Q: Which surface of the target does this nanobody cover?

A: The target is YoeB, a putative mRNA interferase from Bacteroidota. The nanobody lies across two of its helices, a neighbouring strand and its N-terminus, where hydrophobic side chains sit among charged ones. All structures and binding outcomes here are computed, and none is backed by experiment.

Q: The target sequence is: MGKYSVELVGTSKEDLQKIHKSGNKAIIKKIEALFLELSEHPQTGTGKPERLKNLPDMWSRRLDKKNRLLYTISEDLVVVYVVSLQGHYDDK

The starting nanobody is: QVQLQESGGGLVQAGGSLRLSCAAAGRTLSNYRMGWFRQAPGKEREFVGTMISVTSFTYYADSVKGRFIISRDNAKNTVYLQMNSLKPEDTAVYYCAAELITFDPNVNEVYWGQGTQVTVSS

Co-folded model of the target and the binder:
Amino acid sequence: MGKYSVELVGTSKEDLQKIHKSGNKAIIKKIEALFLELSEHPQTGTGKPERLKNLPDMWSRRLDKKNRLLYTISEDLVVVYVVSLQGHYDDK
Amino acid sequence: QVQLQESGGGLVQAGGSLRLSCAAAGRTLSNYRMGWFRQAPGKEREFVGTMISVTSFTYYADSVKGRFIISRDNAKNTVYLQMNSLKPEDTAVYYCAAELITFDPNVNEVYWGQGTQVTVSS
Repeated sequence: MGKYSVELVGTSKEDLQKIHKSGNKAIIKKIEALFLELSEHPQTGTGKPERLKNLPDMWSRRLDKKNRLLYTISEDLVVVYVVSLQGHYDDK
Repeated sequence: QVQLQESGGGLVQAGGSLRLSCAAAGRTLSNYRMGWFRQAPGKEREFVGTMISVTSFTYYADSVKGRFIISRDNAKNTVYLQMNSLKPEDTAVYYCAAELITFDPNVNEVYWGQGTQVTVSS
């Protein structure tokens, strides 16, 4: 467990409940590993960490072809806020 | 290696409460997903609930949702199961489990405790 607290905000808690209910063990394991990684080094690592162009304080990690983990980082509070675990990829 | 030991089981009347503990030795639980399972006589082991070590997120089986609460004490390297509004159908041996959190899909590392008996009388 790293120095950043990881908190679920926005729709992320509901998204995670749905993912657990679905029984998709592979994506559940990936999400849990991403949470651990975010607590340690939120700007680097697995799932192609990127800043969103239209929301410069928002970051993404890829979960699969359909879904992304969206989060923000507060260096002042030493917290990562996970906002969404589901999102539409728009490649326009 | 992680060694898990459950405790806190016993006999309780229906409607009562009981708190189970799962103490870990060998490694800290920070890299593990913790889960509670139970097995009644003659039945298969069933999922009760899980907690992700990094966040406050918990997920419960429908049969216990709203009655059971998972919590943890990192200083004691211990996970708890608070069981409220107990029913006779909650009677079982309760097991805790720790599953390694990893990106490697070929790594499956799961540790089980020995179990603690919970008996709920009507």

How do they meet?

A: Numbering each chain sequentially, the binder's CDR2 covers target Val6, Leu8, Phe35 and the helix spanning Lys13 to Lys21. CDR1 reaches target Met1 and Glu32, while CDR3 lies along the helix carrying Lys29 and Ala33.

Q: What happens on changing isoleucine 52 to serine in CDR2?

A: Predicted binding is greatly reduced. Ile52 packs against target Glu32 and Phe35, and with serine no reliable binding mode emerges. Losing that hydrophobic bulk may be more than this particular design can absorb.

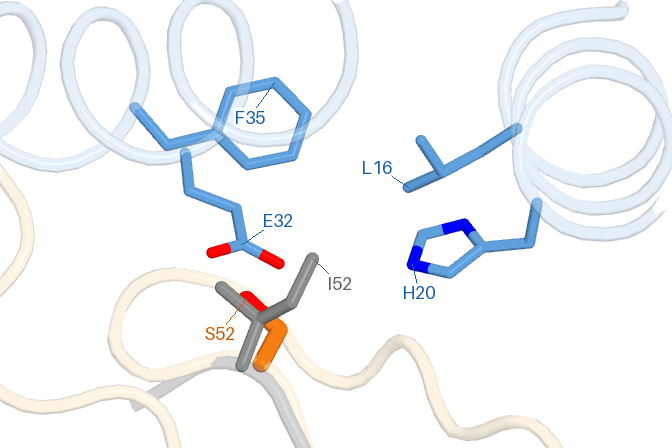
Isoleucine 52 to serine, overlaid on the earlier pose near target Glu32 and Phe35, with the old side chain gray, the new one orange and target residues blue. The close-ups each come from a single predicted structure, whose polar contacts are dashed; a bond that most other predictions lack is treated as absent in the text.

Q: And phenylalanine 103 to alanine, in CDR3?

A: Predicted binding is essentially unchanged. The ring rests on target Ala33, Leu34, Glu37 and Thr46, whereas alanine only grazes Ala33, so that packing appears dispensable. The starting design remains the current lead.

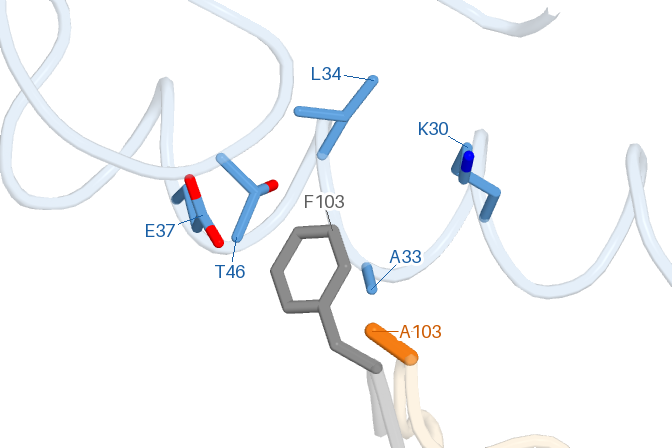
Phenylalanine 103 to alanine, with target Ala33, Leu34, Glu37 and Thr46.

Q: Suppose phenylalanine 103 to alanine comes with asparagine 31 to arginine and serine 56 to glycine?

A: This variant comes out ahead in the prediction and becomes the current lead. In CDR1, Asn31 only brushes target Met1 and Leu36, but arginine packs on Leu36 and forms a salt bridge with Glu40. Position 56 has no lasting contact either way, Ala103 skims target Lys30 and Ala33, and binder Thr55 gains target Leu8. The salt bridge is a plausible cause, though its effect cannot be separated from the glycine's.

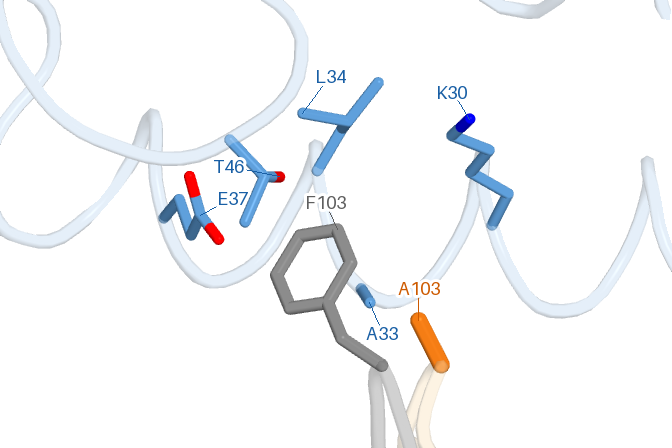
Phenylalanine 103 to alanine in the combined variant, near target Lys30 and Ala33.

Q: What about threonine 55 to aspartate, phenylalanine 57 to methionine and valine 107 to glycine?

A: Predicted binding is much weaker, with no convincing placement on the target. In the current lead, Thr55 sits on target Val6, Leu8 and Phe35, Phe57 covers Leu8, Leu16, Gln17 and His20, and Val107 hardly reaches Lys29. A charge on a hydrophobic patch and the loss of an aromatic ring could both be costly, but no mutation can be singled out.

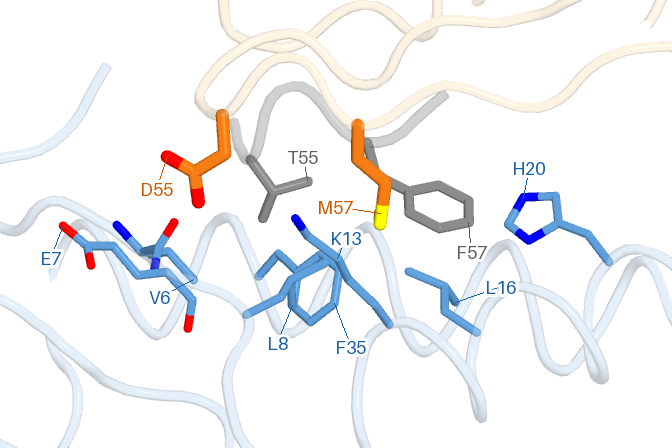
Threonine 55 to aspartate and phenylalanine 57 to methionine, overlaid on the earlier pose near target Val6, Leu8, Leu16, His20 and Phe35.

Q: How does arginine 33 to histidine fare in CDR1?

A: It is a poorer predicted binder. Histidine still packs against target Glu32, but a hydrogen bond replaces the salt bridge, probably because it is shorter and mostly uncharged. Binder Ser30 also loses target Met1, and Thr58 its backbone bond to target Gln17. New contacts with target Leu16 and Lys29 apparently do not compensate.

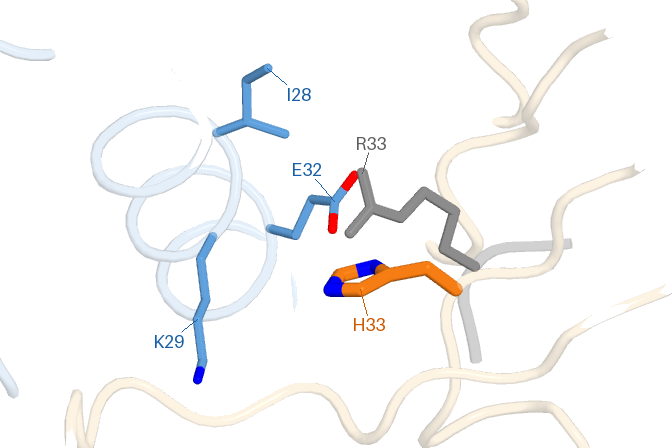
Arginine 33 to histidine, with target Ile28, Lys29 and Glu32.

Q: What does glutamate 99 to lysine do in CDR3?

A: Predicted binding is sharply reduced, and no dependable complex is modelled. Glu99 makes only glancing contact with target Lys29, so lost packing explains little. Reversing the charge may repel that lysine or unsettle the binder's loop.

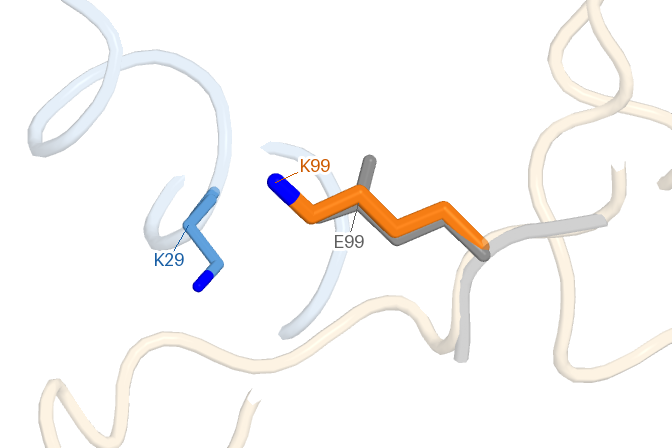
Glutamate 99 to lysine, overlaid on the earlier pose beside target Lys29.

Q: And serine 30 to arginine, in CDR1?

A: Predicted binding is improved, making this the current lead. Serine packs on target Met1 and hydrogen-bonds to its backbone. Arginine keeps the packing and, in place of that bond, reaches target Ser39 with a hydrogen bond and Glu40 with a salt bridge. A long, positive side chain seems well suited to this acidic end of the helix.

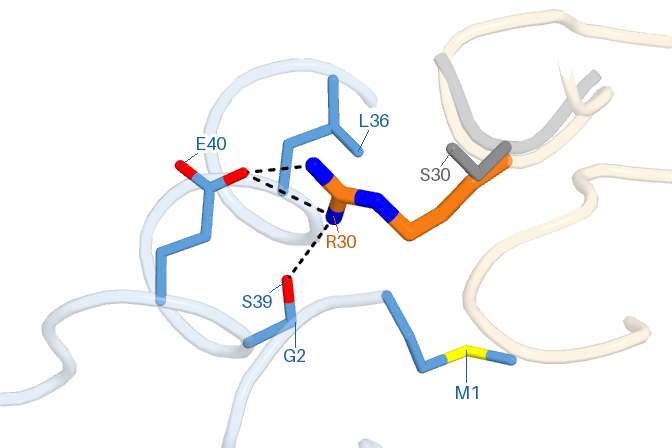
Serine 30 to arginine, with target Met1, Ser39 and Glu40.

Q: What follows from threonine 55 to isoleucine?

A: The variant comes out behind in the prediction. Isoleucine meets the same target residues, Val6, Leu8 and Phe35, but its neighbours slip: binder Val54 loses target Val6, Phe57 loses Lys13, and Thr58 loses its backbone bond to Gln17. The extra bulk may nudge CDR2 out of place, despite suiting the patch chemically.

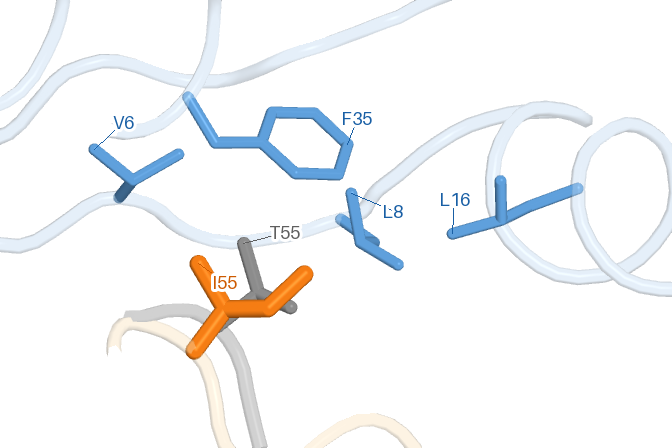
Threonine 55 to isoleucine, with target Val6, Leu8, Leu16 and Phe35.

Q: How about tyrosine 59 to serine, further along CDR2?

A: It is a far poorer predicted binder. Tyrosine lies against target His20 and Lys21, while serine holds no lasting contact. Binder Arg30, Val54 and Thr55 also lose target Met1, Val6 and Leu8, respectively, suggesting that the ring steadies the wider interface.

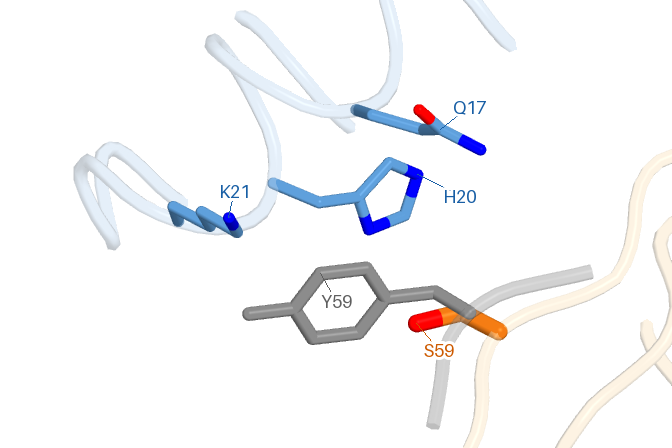
Tyrosine 59 to serine, with target Gln17, His20 and Lys21.

Q: And tyrosine 59 to tryptophan?

A: Predicted binding is weaker. Tryptophan keeps target His20 and Lys21 and adds Gln17, while binder Thr58 loses its backbone bond to that glutamine. A ring seems to preserve much of what serine gives up, but the larger one may fit less comfortably.

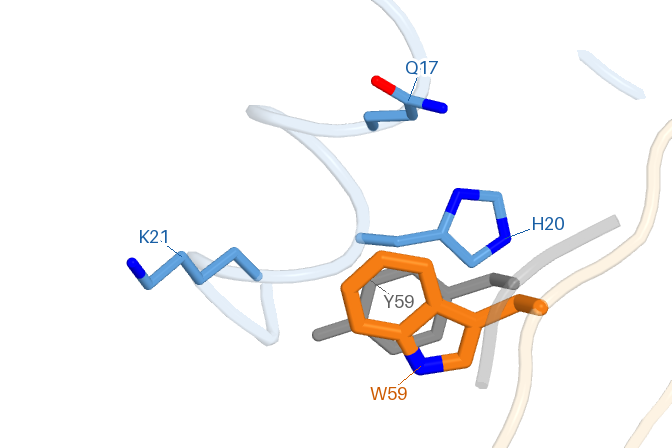
Tyrosine 59 to tryptophan, with target Gln17, His20 and Lys21.

Q: What does isoleucine 52 to serine do in the current lead?

A: Predicted binding is much stronger, and this variant becomes the current lead. Serine trades packing on target Glu32 and Phe35 for a hydrogen bond to Glu32. Binder Tyr59 gains target Gln17, and Val107 a backbone bond to Lys29. Meanwhile binder Arg33 loses its salt bridge, Arg30 its bond to target Ser39, and Thr58 its bond to Gln17.

The same mutation has the opposite predicted effect in the starting design, so the intervening changes matter. Perhaps Arg30 and Arg31 hold the binder in place while serine settles against the glutamate, though the contacts do not establish this.

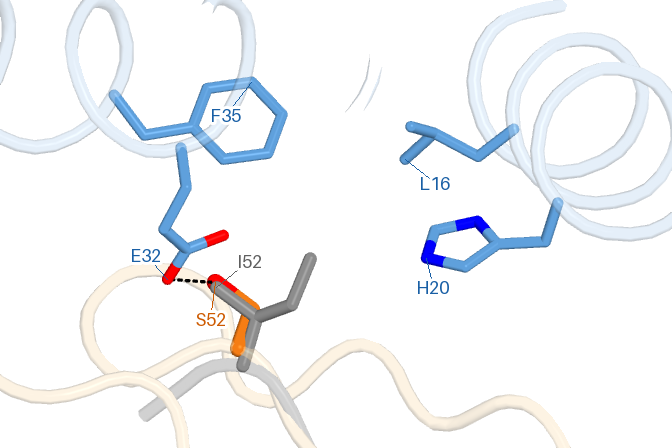
Isoleucine 52 to serine, with target Leu16, His20, Glu32 and Phe35.

Q: What about serine 52 to arginine, serine 53 to glutamate and phenylalanine 57 to glutamine together?

A: The variant falls far behind in the prediction, with no credible docked arrangement. In the current lead, Ser52 and the backbone of Ser53 hydrogen-bond to target Glu32, and Phe57 spans Leu8, Lys13, Leu16, Gln17 and His20. Crowding, repulsion from Glu32 and lost ring packing are all possible causes.

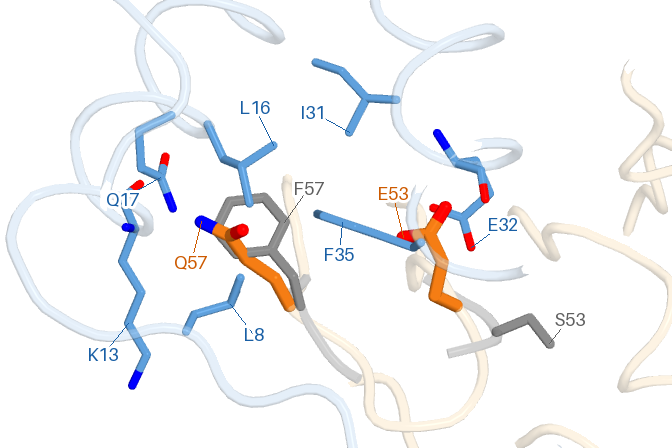
Serine 53 to glutamate and phenylalanine 57 to glutamine, overlaid on the earlier pose near target Leu8, Leu16, Gln17 and Glu32.

Q: And serine 52 to asparagine?

A: Predicted binding is greatly reduced. Asparagine only skims target Glu32 and Phe35, offering neither serine's hydrogen bond nor isoleucine's packing. Binder Arg33 regains its salt bridge and Thr58 its backbone bond, while Tyr59 loses target Gln17. Polarity alone seems insufficient without the right size and geometry.

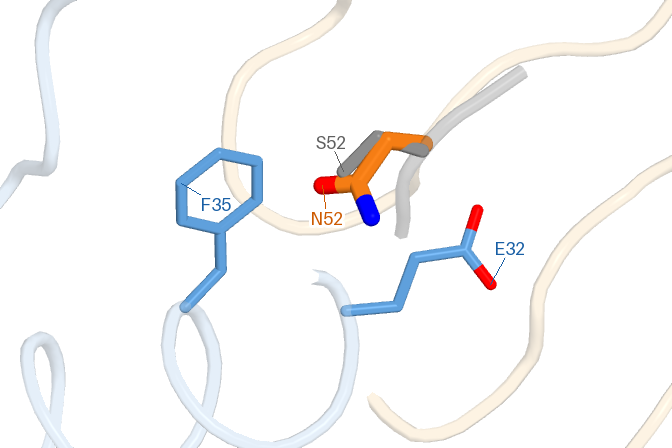
Serine 52 to asparagine, with target Glu32 and Phe35.

Q: How does threonine 55 to histidine turn out?

A: Predicted binding is far weaker, and the binder finds no well-defined position. Threonine's place against target Val6, Leu8 and Phe35 is probably too tight for a polar ring, consistent with the isoleucine result.

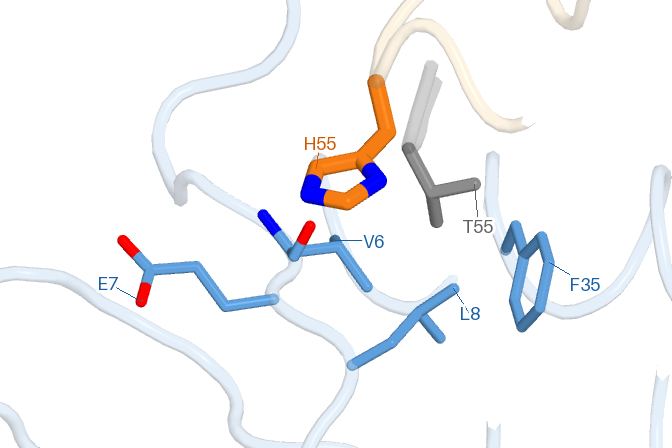
Threonine 55 to histidine, overlaid on the earlier pose near target Val6, Leu8 and Phe35.

Q: What of serine 53 to aspartate, threonine 55 to aspartate and proline 105 to phenylalanine?

A: This is a much poorer predicted binder, with no trustworthy complex. The mutations put negative charge where Ser53 bonds to target Glu32 and where Thr55 meets the hydrophobic patch. They also replace a CDR3 proline that scarcely touches target Lys29 but may shape the loop. Any of these could contribute.

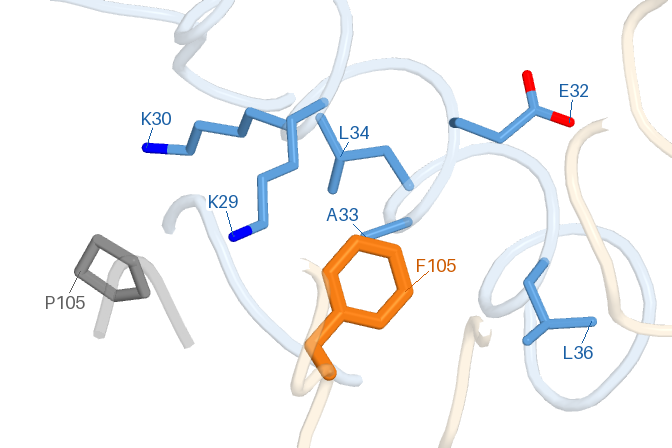
Proline 105 to phenylalanine, overlaid on the earlier pose near target Lys29, Glu32 and Ala33.

Q: And serine 52 to threonine?

A: Predicted binding is reduced. Threonine packs against target Glu32 without making serine's hydrogen bond. Its added methyl group may keep the hydroxyl from pointing at the carboxylate.

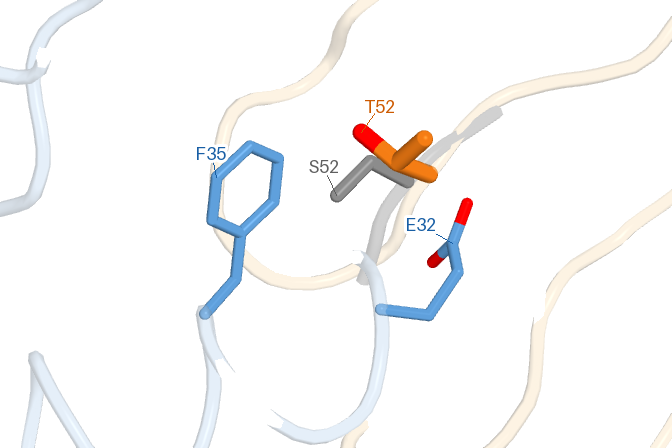
Serine 52 to threonine, with target Glu32 and Phe35.

Q: Which design is best overall?

A: The current lead, which carries serine 30 to arginine, asparagine 31 to arginine, isoleucine 52 to serine, serine 56 to glycine and phenylalanine 103 to alanine. Its interface is modelled with confidence, and its predicted binding is far stronger than the starting design's.

Its sequence is: QVQLQESGGGLVQAGGSLRLSCAAAGRTLRRYRMGWFRQAPGKEREFVGTMSSVTGFTYYADSVKGRFIISRDNAKNTVYLQMNSLKPEDTAVYYCAAELITADPNVNEVYWGQGTQVTVSS

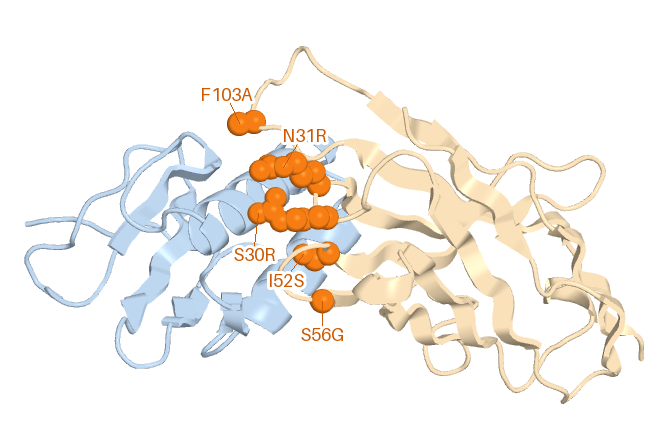
The final complex, with the target pale blue, the binder pale orange and side chains that differ from the start as orange spheres.

Q: What does this target want from a binder?

A: The predictions favor long, positive side chains at binder positions 30 and 31, facing target Glu40, and arginine over histidine at 33, against Glu32. With the other retained mutations present, they favor serine at 52, hydrogen-bonding to Glu32 alongside the backbone of Ser53.

The target's patch of Val6, Leu8 and Phe35 suits compact, uncharged residues, here binder Val54 and Thr55. Binder Phe57 and Tyr59 supply rings for the helix bearing target Gln17 and His20, although Phe57 is never changed alone. In CDR3, Ile101 packs on target Glu32, Ala33 and Leu36, the backbone at 104 and 107 bonds to Lys29, and position 103 needs no ring.

The predictions argue against extra bulk at binder position 55, lysine at 99, and either serine or tryptophan at 59. Acidic residues at 53 and 55 also look unfavorable, though that evidence comes only from combined mutations.